# Fitting an antibody Fv to the thiol-disulfide oxidoreductase YkuV

The antibody covers a mixed surface on YkuV, a thiol-disulfide oxidoreductase from Bacillaceae. The site is built mostly from loops and helices, with acidic, polar and hydrophobic side chains lying close together.

Target sequence: MQLRESIPDLSGATNWLHQEIRKEELEHGLPVLIHFWSVSCDSCKRNIPVLNSVMEAHKGKIQVIAVHMPRSEKDKDLKQVIQQAQKYNIVQPIAIDDQYSLAHSFSVRTVPAYFLFDGEGQLRYKQTSGSARLLKKRIERFVD

Starting Fv: VH: QVQLQESGPGLVKPSETLSLTCTVSGFFLSNGYYHWVRQAPGKGLEWLGVIHILGFEKYNTPFTSRLTISVDTSKNQFSLKLSSVTAADTAVYYCARADGKGLSHWGQGTLVTVSS VL: EIVLTQSPDFQSVTPKEKVTITCRASQSVGRYLHWYQQKPDQSPKLLIKHVSYLASGIPSRFSGSGSGTDFTLTINSLEAEDAATYYCQQNFGILWTFGQGTKLEIK

A model of the two together, with the target as the first chain:
């Protein structure tokens, strides 16, 4: 994805955990963070506690969606996905992307990947590294 | 049609464990979120917690040390255990199922009285 | 904890009138706000989901609006059967909360 592009349609997800979200249901005027992870991605999971801390500190100021992008057929086990969501306290809506429809729309090739959209739904920051510190700084600067 | 029915003892002594079961009929428990909500006499609704049958559970903050929600898929049931009860835990207890946006299906409720 | 405050706590209303009930959240809940109706000695019933979508079988005289922190339930021509207690509920996060309730009685 390029900067200033709109949030892609989210209807291509295979399934949803916690809540299903359509992009039209996102609150206008609030930033959106969309993050891609996998149960087999250790760096993704190391970053989740930092994301949880940032979301707790900025409740009501940012909307967050997780996308589970499998790296193998073994990663498609929904029981494993939901058990890892419990372990890492992933409580936001989780799009299950077993057919890679959302990965294609966001041009994601590897996890972790992070996409930060402004209140008008335009992409302002993307990050494909596992650095939780840089991601946290960018989110905090953006929501302030 | 999906139906939910609470069952369990209507009277529990202080300091003991309140134990309730919700039986679901009309479909299997698979693929859903199941909740417990209570209502003290003359008071409003209080959300207690949620379970997804594949192993996700969360509890309302005041109850995290005393509340357990569990599932028995072979019986198409989910259950609530609330330990160390007091008179403040006297309430009608409801089980409910979410449709992804809200609690679309509710049991009829069962009154549990905590008394010596 | 996200606190939902309803107004009024109680209202005595005349049939065929328009009734408005408000729900204010202590922080933004986006559009993750739902309304329930509870008649005396009955279980709550989902009335409106996601701010404005009527649940199955709910009459069109009910409507919802709002976003963020301020939400409204409207009954556009009150019928006697609408005498009940109404609750708003948020699920912005996994920790759900209910408003304190608004009781409607018929004059």
């Amino acid at each position: 994805m390029q900067l200033r592009e709109s949030i892609p349609d989210l209807s291509g997800a295979t399934n949803w955990l916690h809540q299903e979200i359509r992009k039209e249901e996102l609150e206008h005027g609030l930033p959106v963070l969309i993050h891609f992870w996998s149960v087999s991605c250790d760096s993704c999971k190391r970053n989740i506690p930092v994301l949880n801390s940032v979301m707790e500190a900025h409740k009501g100021k940012i909307q967050v969606i997780a996308v589970h992008m499998p790296r193998s057929e073994k990663d498609k086990d929904l029981k494993q996905v939901i058990q890892q969501a419990q372990k890492y306290n992933i409580v936001q809506p989780i799009a299950i992307d077993d057919q890679y429809s959302l990965a294609h729309s966001f041009s994601v090739r590897t996890v972790p990947a992070y996409f930060l959209f402004d209140g008008e739904g335009q992409l302002r920051y993307k990050q494909t590294s596992g650095s939780a510190r840089l991601l946290k700084k960018r989110i905090e600067r953006f929501v302030d | 049609q999906v139906q939910l029915q609470e069952s369990g003892p209507g009277l529990v002594k202080p300091s003991e464990t309140l134990s309730l079961t919700c039986t679901v009929s009309g479909f299997f428990l698979s693929n859903g979120y199941y909740h417990w909500v209570r209502q003290a006499p003359g008071k409003g609704l209080e959300w207690l917690g949620v379970i997804h049958i594949l192993g996700f559970e969360k509890y309302n903050t005041p109850f995290t040390s005393r509340l357990t929600i569990s599932v028995d898929t072979s019986k198409n049931q989910f259950s609530l255990k609330l330990s160390s009860v007091t008179a403040a835990d006297t309430a009608v207890y409801y089980c409910a199922r979410a449709d992804g946006k809200g609690l679309s299906h509710w049991g009829q409720g069962t009154l549990v009285t905590v008394s010596s | 904890e996200i606190v939902l405050t309803q107004s009024p706590d109680f209202q005595s209303v005349t049939p065929k009138e328009k009734v408005t009930i408000t729900c204010r959240a202590s922080q933004s809940v986006g559009r993750y706000l739902h309304w329930y109706q509870q008649k005396p000695d009955q279980s709550p019933k989902l009335l409106i989901k996601h701010v404005s979508y009527l649940a199955s079988g709910i009459p069109s005289r009910f409507s919802g609006s709002g976003s963020g922190t301020d939400f409204t339930l409207t009954i556009n021509s009150l019928e006697a059967e609408d005498a009940a207690t109404y609750y708003c509920q948020q699920n912005f996060g996994i920790l759900w909360t209910f408003g304190q309730g608004t009781k409607l009685e018929i004059k």

Nothing is measured in the lab: structures and outcomes alike are computed predictions. Each trial mutates the running best, initially the starting Fv. Numbering is sequential along each chain, and antibody residues are labelled heavy-chain or light-chain.

## Trial 1

Heavy-chain Tyr33, in CDR-H1, becomes Phe. The tyrosine rests against target His18 and hydrogen-bonds to its side chain and backbone. In the Phe variant, predicted recognition of the target is far poorer, so Tyr stays. No reliable pose emerges, but only the hydroxyl is removed, which suggests that its hydrogen bonds matter.

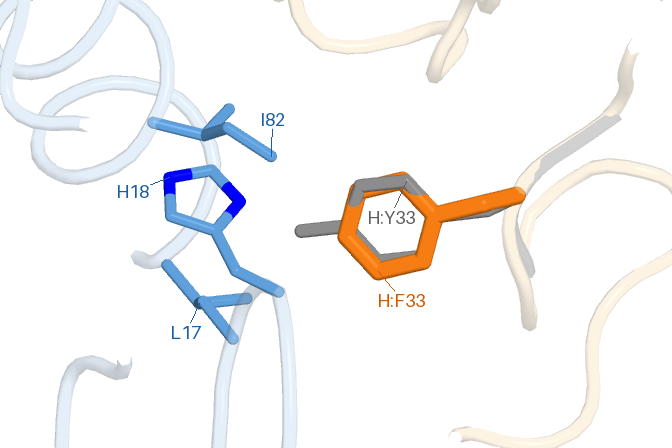
Heavy-chain Tyr33 to Phe, overlaid on the earlier pose, with the old side chain gray, the new one orange, and target Leu17, His18 and Ile82 blue. Each close-up shows one of several predicted models, with close polar atoms joined by dashes; only those that persist from model to model count as bonds in the text.

## Trial 2

Heavy-chain Leu54 to Phe (CDR-H2) comes with light-chain Gly93 to Leu (CDR-L3). The original leucine lies against target Leu78, Lys79 and Ile82, while the glycine has no steady contact. In silico, affinity improves over the running best, and both mutations carry forward.

The new Phe covers the same three helical residues, and the new Leu reaches target Val91. Elsewhere, light-chain Arg31 gains contact with target Glu25, and heavy-chain Phe56 loses target Ile82. Burying more nonpolar surface probably helps, though neither mutation can be credited alone.

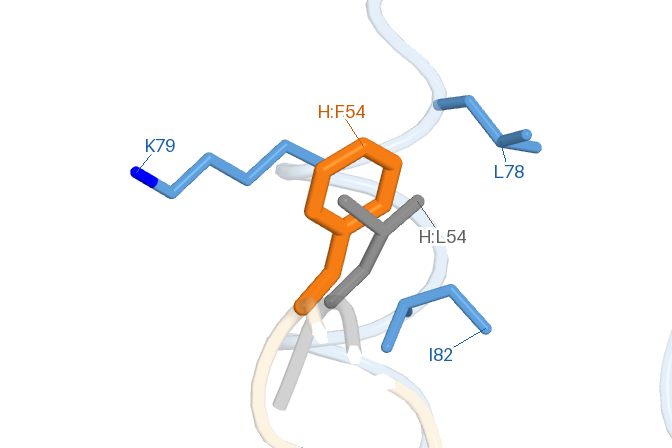
Heavy-chain Leu54 to Phe, beside target Leu78, Lys79 and Ile82.

## Trial 3

Heavy-chain Phe56 to Ser (CDR-H2) is paired with light-chain Ser28 to Gly (CDR-L1). The phenylalanine touches target His18, Ala85 and Gln86; the original serine hydrogen-bonds to target Glu27 and touches Gly60. With this pair on the binder, predicted binding is sharply down, and neither is kept. The complex cannot be placed confidently, and either lost side chain could be responsible.

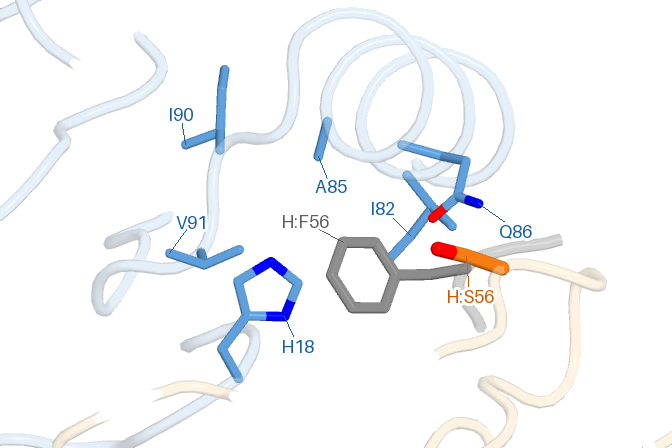
Heavy-chain Phe56 to Ser, overlaid on the earlier pose near target His18, Ala85 and Gln86.

## Trial 4

Heavy-chain Phe56 to Ile, alone, replaces the ring against target His18, Ala85 and Gln86 with a branched aliphatic group. This binder is predicted to underperform the running best by a wide margin and is dropped. No dependable pose results, but hydrophobicity alone seems insufficient here.

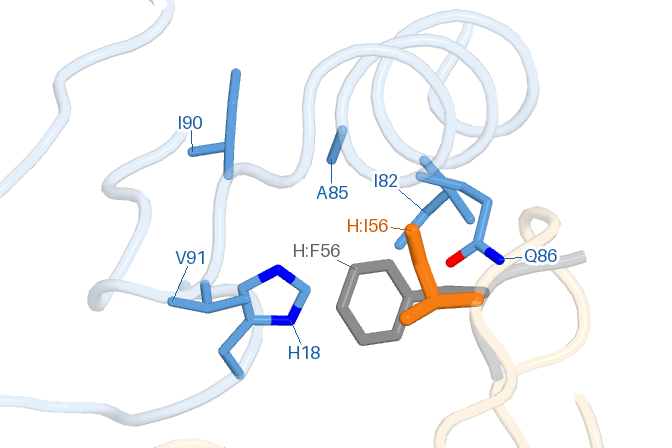
Heavy-chain Phe56 to Ile, overlaid on the earlier pose near target His18, Ala85 and Gln86.

## Trial 5

Heavy-chain Phe56 to Thr offers the same three target residues a small side chain with a hydroxyl. Modelled recognition is much poorer, and Phe remains. There is no trustworthy pose to inspect; threonine may be too short to span the target's loop and helix.

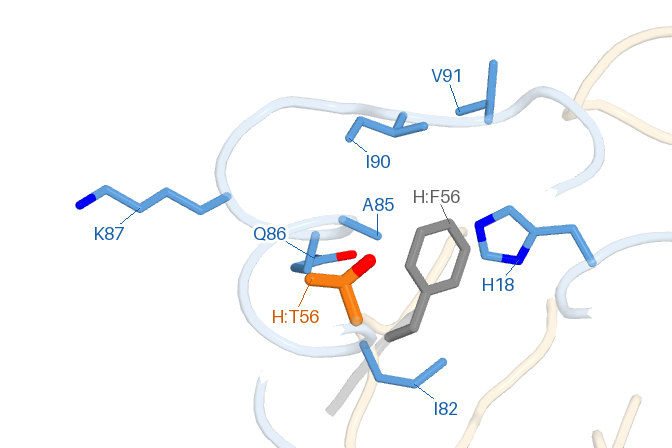
Heavy-chain Phe56 to Thr, overlaid on the earlier pose near target His18, Ala85 and Gln86.

## Trial 6

Heavy-chain Phe56 to Gln presents that patch with a longer, flexible amide. Computed affinity declines steeply relative to the running best, which stands. Again the pose is uncertain. Taken together, the Ile, Thr and Gln variants suggest that this site needs a broad, flat aromatic face.

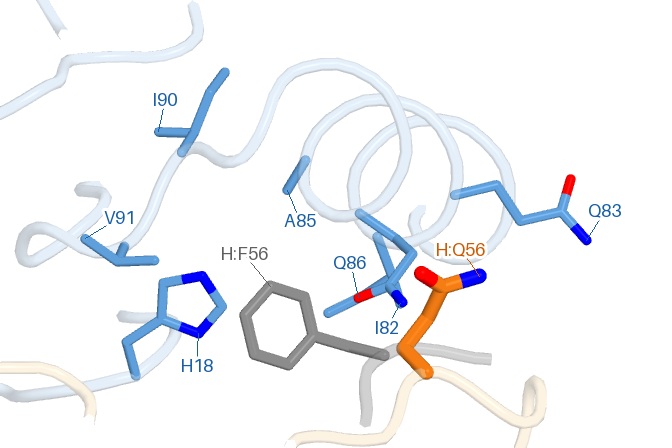
Heavy-chain Phe56 to Gln, overlaid on the earlier pose near target His18, Ala85 and Gln86.

## Trial 7

Heavy-chain Lys101 to Tyr alters a CDR-H3 residue that forms a salt bridge with target Glu25. Predicted binding is about flat against the running best, so Lys is retained. The tyrosine hydrogen-bonds to the same glutamate and leans against it, apparently compensating for the lost charge pair.

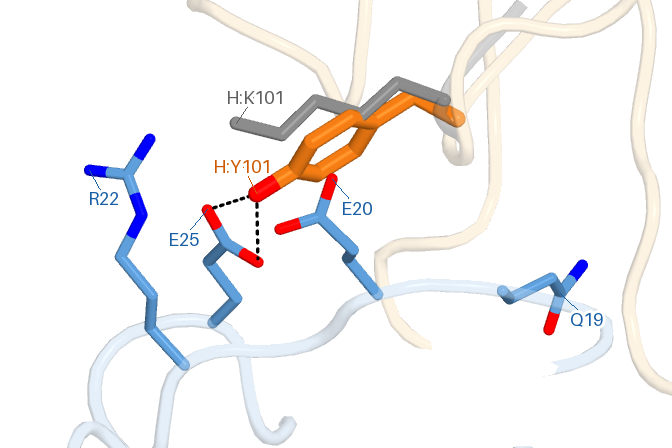
Heavy-chain Lys101 to Tyr, beside target Gln19, Glu20, Arg22 and Glu25.

## Trial 8

Heavy-chain His52 to Trp (CDR-H2) accompanies heavy-chain Gly100 to Glu (CDR-H3). The histidine contacts target Ile82, and the glycine only grazes target Gln19 and Glu20. This binder is expected to fall far short of the running best and is set aside. No convincing pose is found. Tryptophan might crowd the helix, or glutamate might repel target Glu20, but the effects cannot be separated.

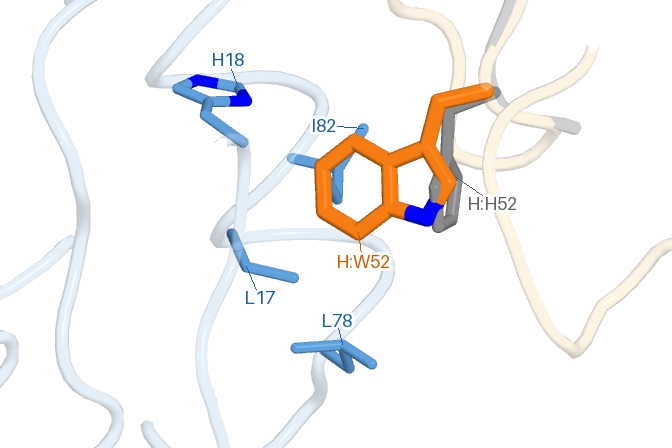
Heavy-chain His52 to Trp, overlaid on the earlier pose near target Leu17, His18, Leu78 and Ile82.

## Trial 9

Heavy-chain Phe54 to Glu is combined with light-chain Leu93 to Arg. The phenylalanine covers target Leu78, Lys79 and Ile82, and the leucine meets target Val91. Predicted recognition is far poorer, and both mutations are discarded. The new contacts cannot be read reliably. Placing charge against largely nonpolar surface is plausibly costly at one or both sites.

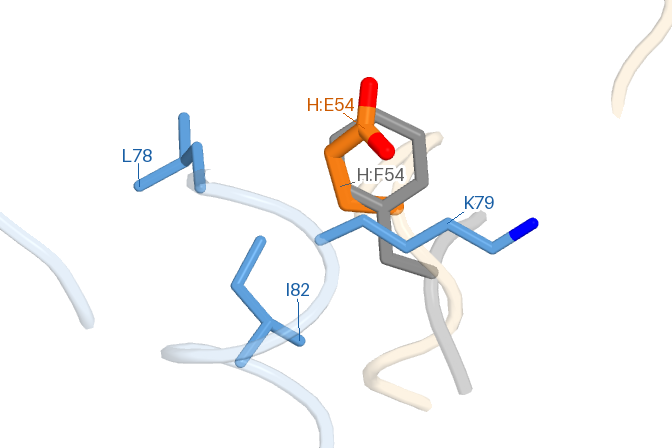
Heavy-chain Phe54 to Glu, with target Leu78, Lys79 and Ile82.

## Trial 10

Heavy-chain Lys58 to Arg changes a CDR-H2 residue that hydrogen-bonds to target Asn89. In silico, affinity improves, and this variant becomes the running best. Arginine keeps that bond and adds one to target Gln86. Since the charge is unchanged, the likely advantage is a guanidinium group broad enough to bridge both residues.

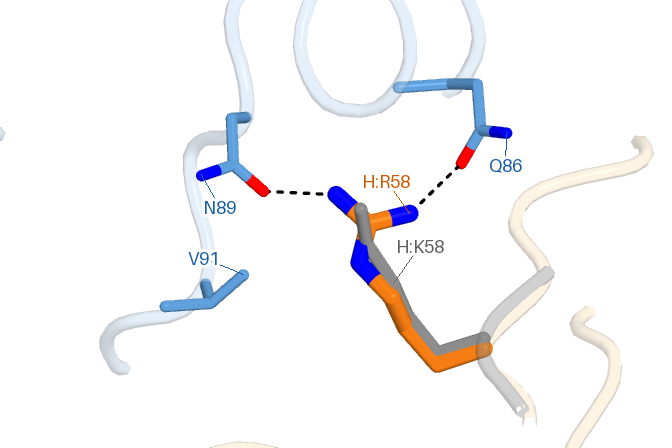
Heavy-chain Lys58 to Arg, beside target Gln86, Asn89 and Val91.

## Trial 11

Heavy-chain Arg58 to Gln exchanges that bridge between target Gln86 and Asn89 for a neutral amide. Modelled binding is far down against the running best, so Arg stays. Glutamine scarcely reaches either partner, suggesting that hydrogen-bonding groups help here only on a sufficiently long side chain. The lost charge may also count.

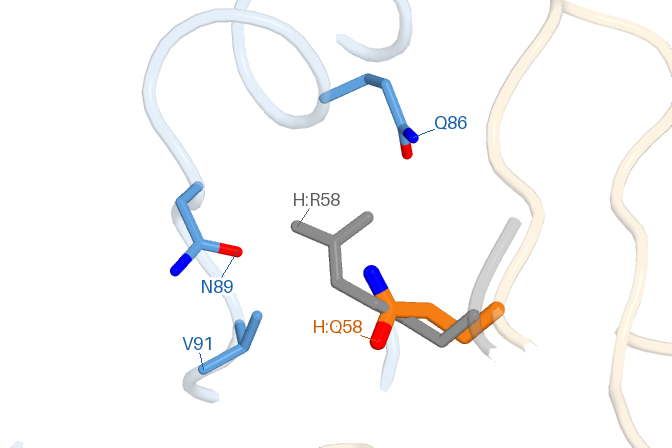
Heavy-chain Arg58 to Gln, beside target Gln86, Asn89 and Val91.

## Trial 12

Light-chain Gly30 to Ile adds a side chain in CDR-L1, where glycine just brushes target Glu27. This binder is predicted to outperform the running best by a wide margin, and replaces it.

Isoleucine nestles against target Glu27, Leu30, Gly60 and Gln63, probably filling space that glycine leaves empty. Other contacts may contribute: heavy-chain Phe56 regains target Ile82, heavy-chain Lys101 hydrogen-bonds to the backbone of target Glu20, and light-chain Arg31 settles against target Glu27.

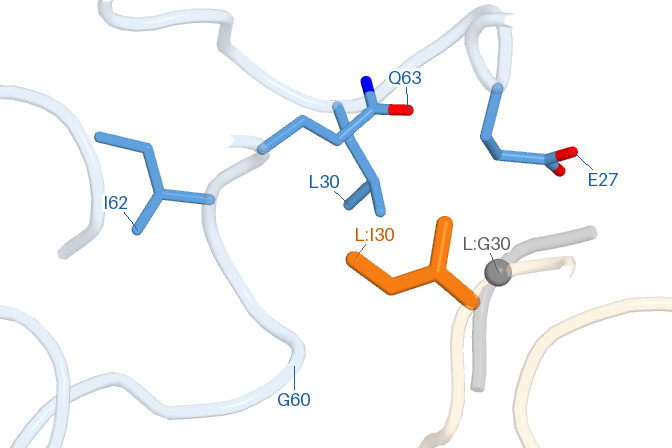
Light-chain Gly30 to Ile, beside target Glu27, Leu30, Gly60 and Gln63.

## Trial 13

Light-chain Leu93 to Lys replaces a side chain that now touches target Lys59 and Val91. Predicted recognition is poorer, and Leu is kept.

Lysine instead forms a salt bridge with target Glu56, while light-chain Gln27 picks up target Lys59. Heavy-chain Asn31 loses its hydrogen bond to the backbone of target Trp16, and heavy-chain Phe56 loses target Ile82. The charge pair apparently does not repay these losses and the leucine's packing.

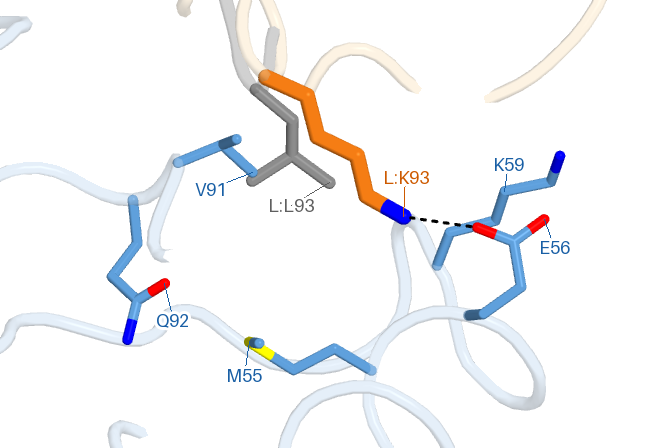
Light-chain Leu93 to Lys, beside target Glu56, Lys59 and Val91.

## Trial 14

Heavy-chain Tyr33 to Asn shortens a residue that now lies against target Leu17 and His18 and still hydrogen-bonds to the latter. Computed affinity declines relative to the running best, so Tyr remains.

Asparagine makes only glancing contact with target His18, and heavy-chain Phe56 loses target Ile82. Like Phe in trial 1, Asn probably cannot reproduce the hydroxyl's bonds. The contacts do not explain its milder penalty, and the two trials start from different designs.

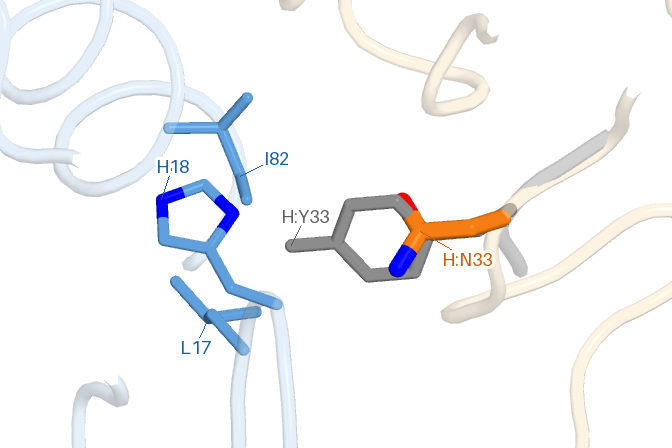
Heavy-chain Tyr33 to Asn, beside target Leu17, His18 and Ile82.

## The best design

The overall best carries heavy-chain Leu54 to Phe and Lys58 to Arg, with light-chain Gly30 to Ile and Gly93 to Leu. It is predicted to bind far better than the start, with a confidently modelled interface.

Final Fv: VH: QVQLQESGPGLVKPSETLSLTCTVSGFFLSNGYYHWVRQAPGKGLEWLGVIHIFGFERYNTPFTSRLTISVDTSKNQFSLKLSSVTAADTAVYYCARADGKGLSHWGQGTLVTVSS VL: EIVLTQSPDFQSVTPKEKVTITCRASQSVIRYLHWYQQKPDQSPKLLIKHVSYLASGIPSRFSGSGSGTDFTLTINSLEAEDAATYYCQQNFLILWTFGQGTKLEIK

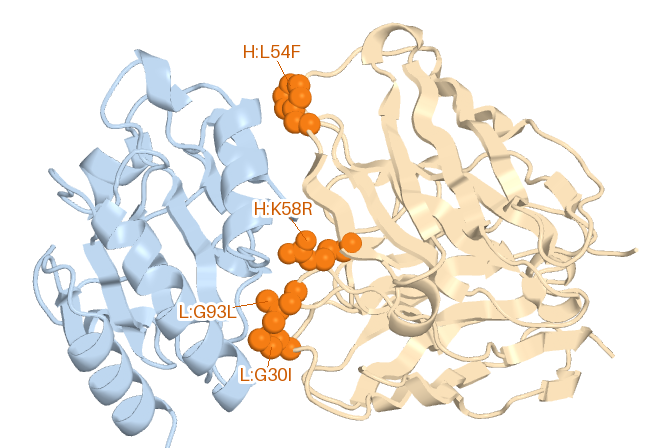
The final complex, with the target pale blue, the binder pale orange, and side chains that differ from the start as orange spheres.

## What YkuV wants from a binder

Around target His18 and the neighbouring helix, the predictions favor a hydroxyl-bearing ring at heavy-chain 33, an aromatic face at heavy-chain 56, and arginine at heavy-chain 58 to reach target Gln86 and Asn89. They also favor hydrophobic bulk at light-chain 30, against target Leu30 and Gly60. Heavy-chain Phe54 and light-chain Leu93 are favored as a pair, while heavy-chain 101 accepts either Lys or Tyr beside target Glu25.

The predictions argue against removing the hydroxyl at heavy-chain 33, shrinking heavy-chain 56 or 58, and trading the packing at light-chain 93 for a charge. Acidic residues at heavy-chain 54 or 100, Trp at heavy-chain 52 and Gly at light-chain 28 also merit caution, although each is tested only alongside another mutation.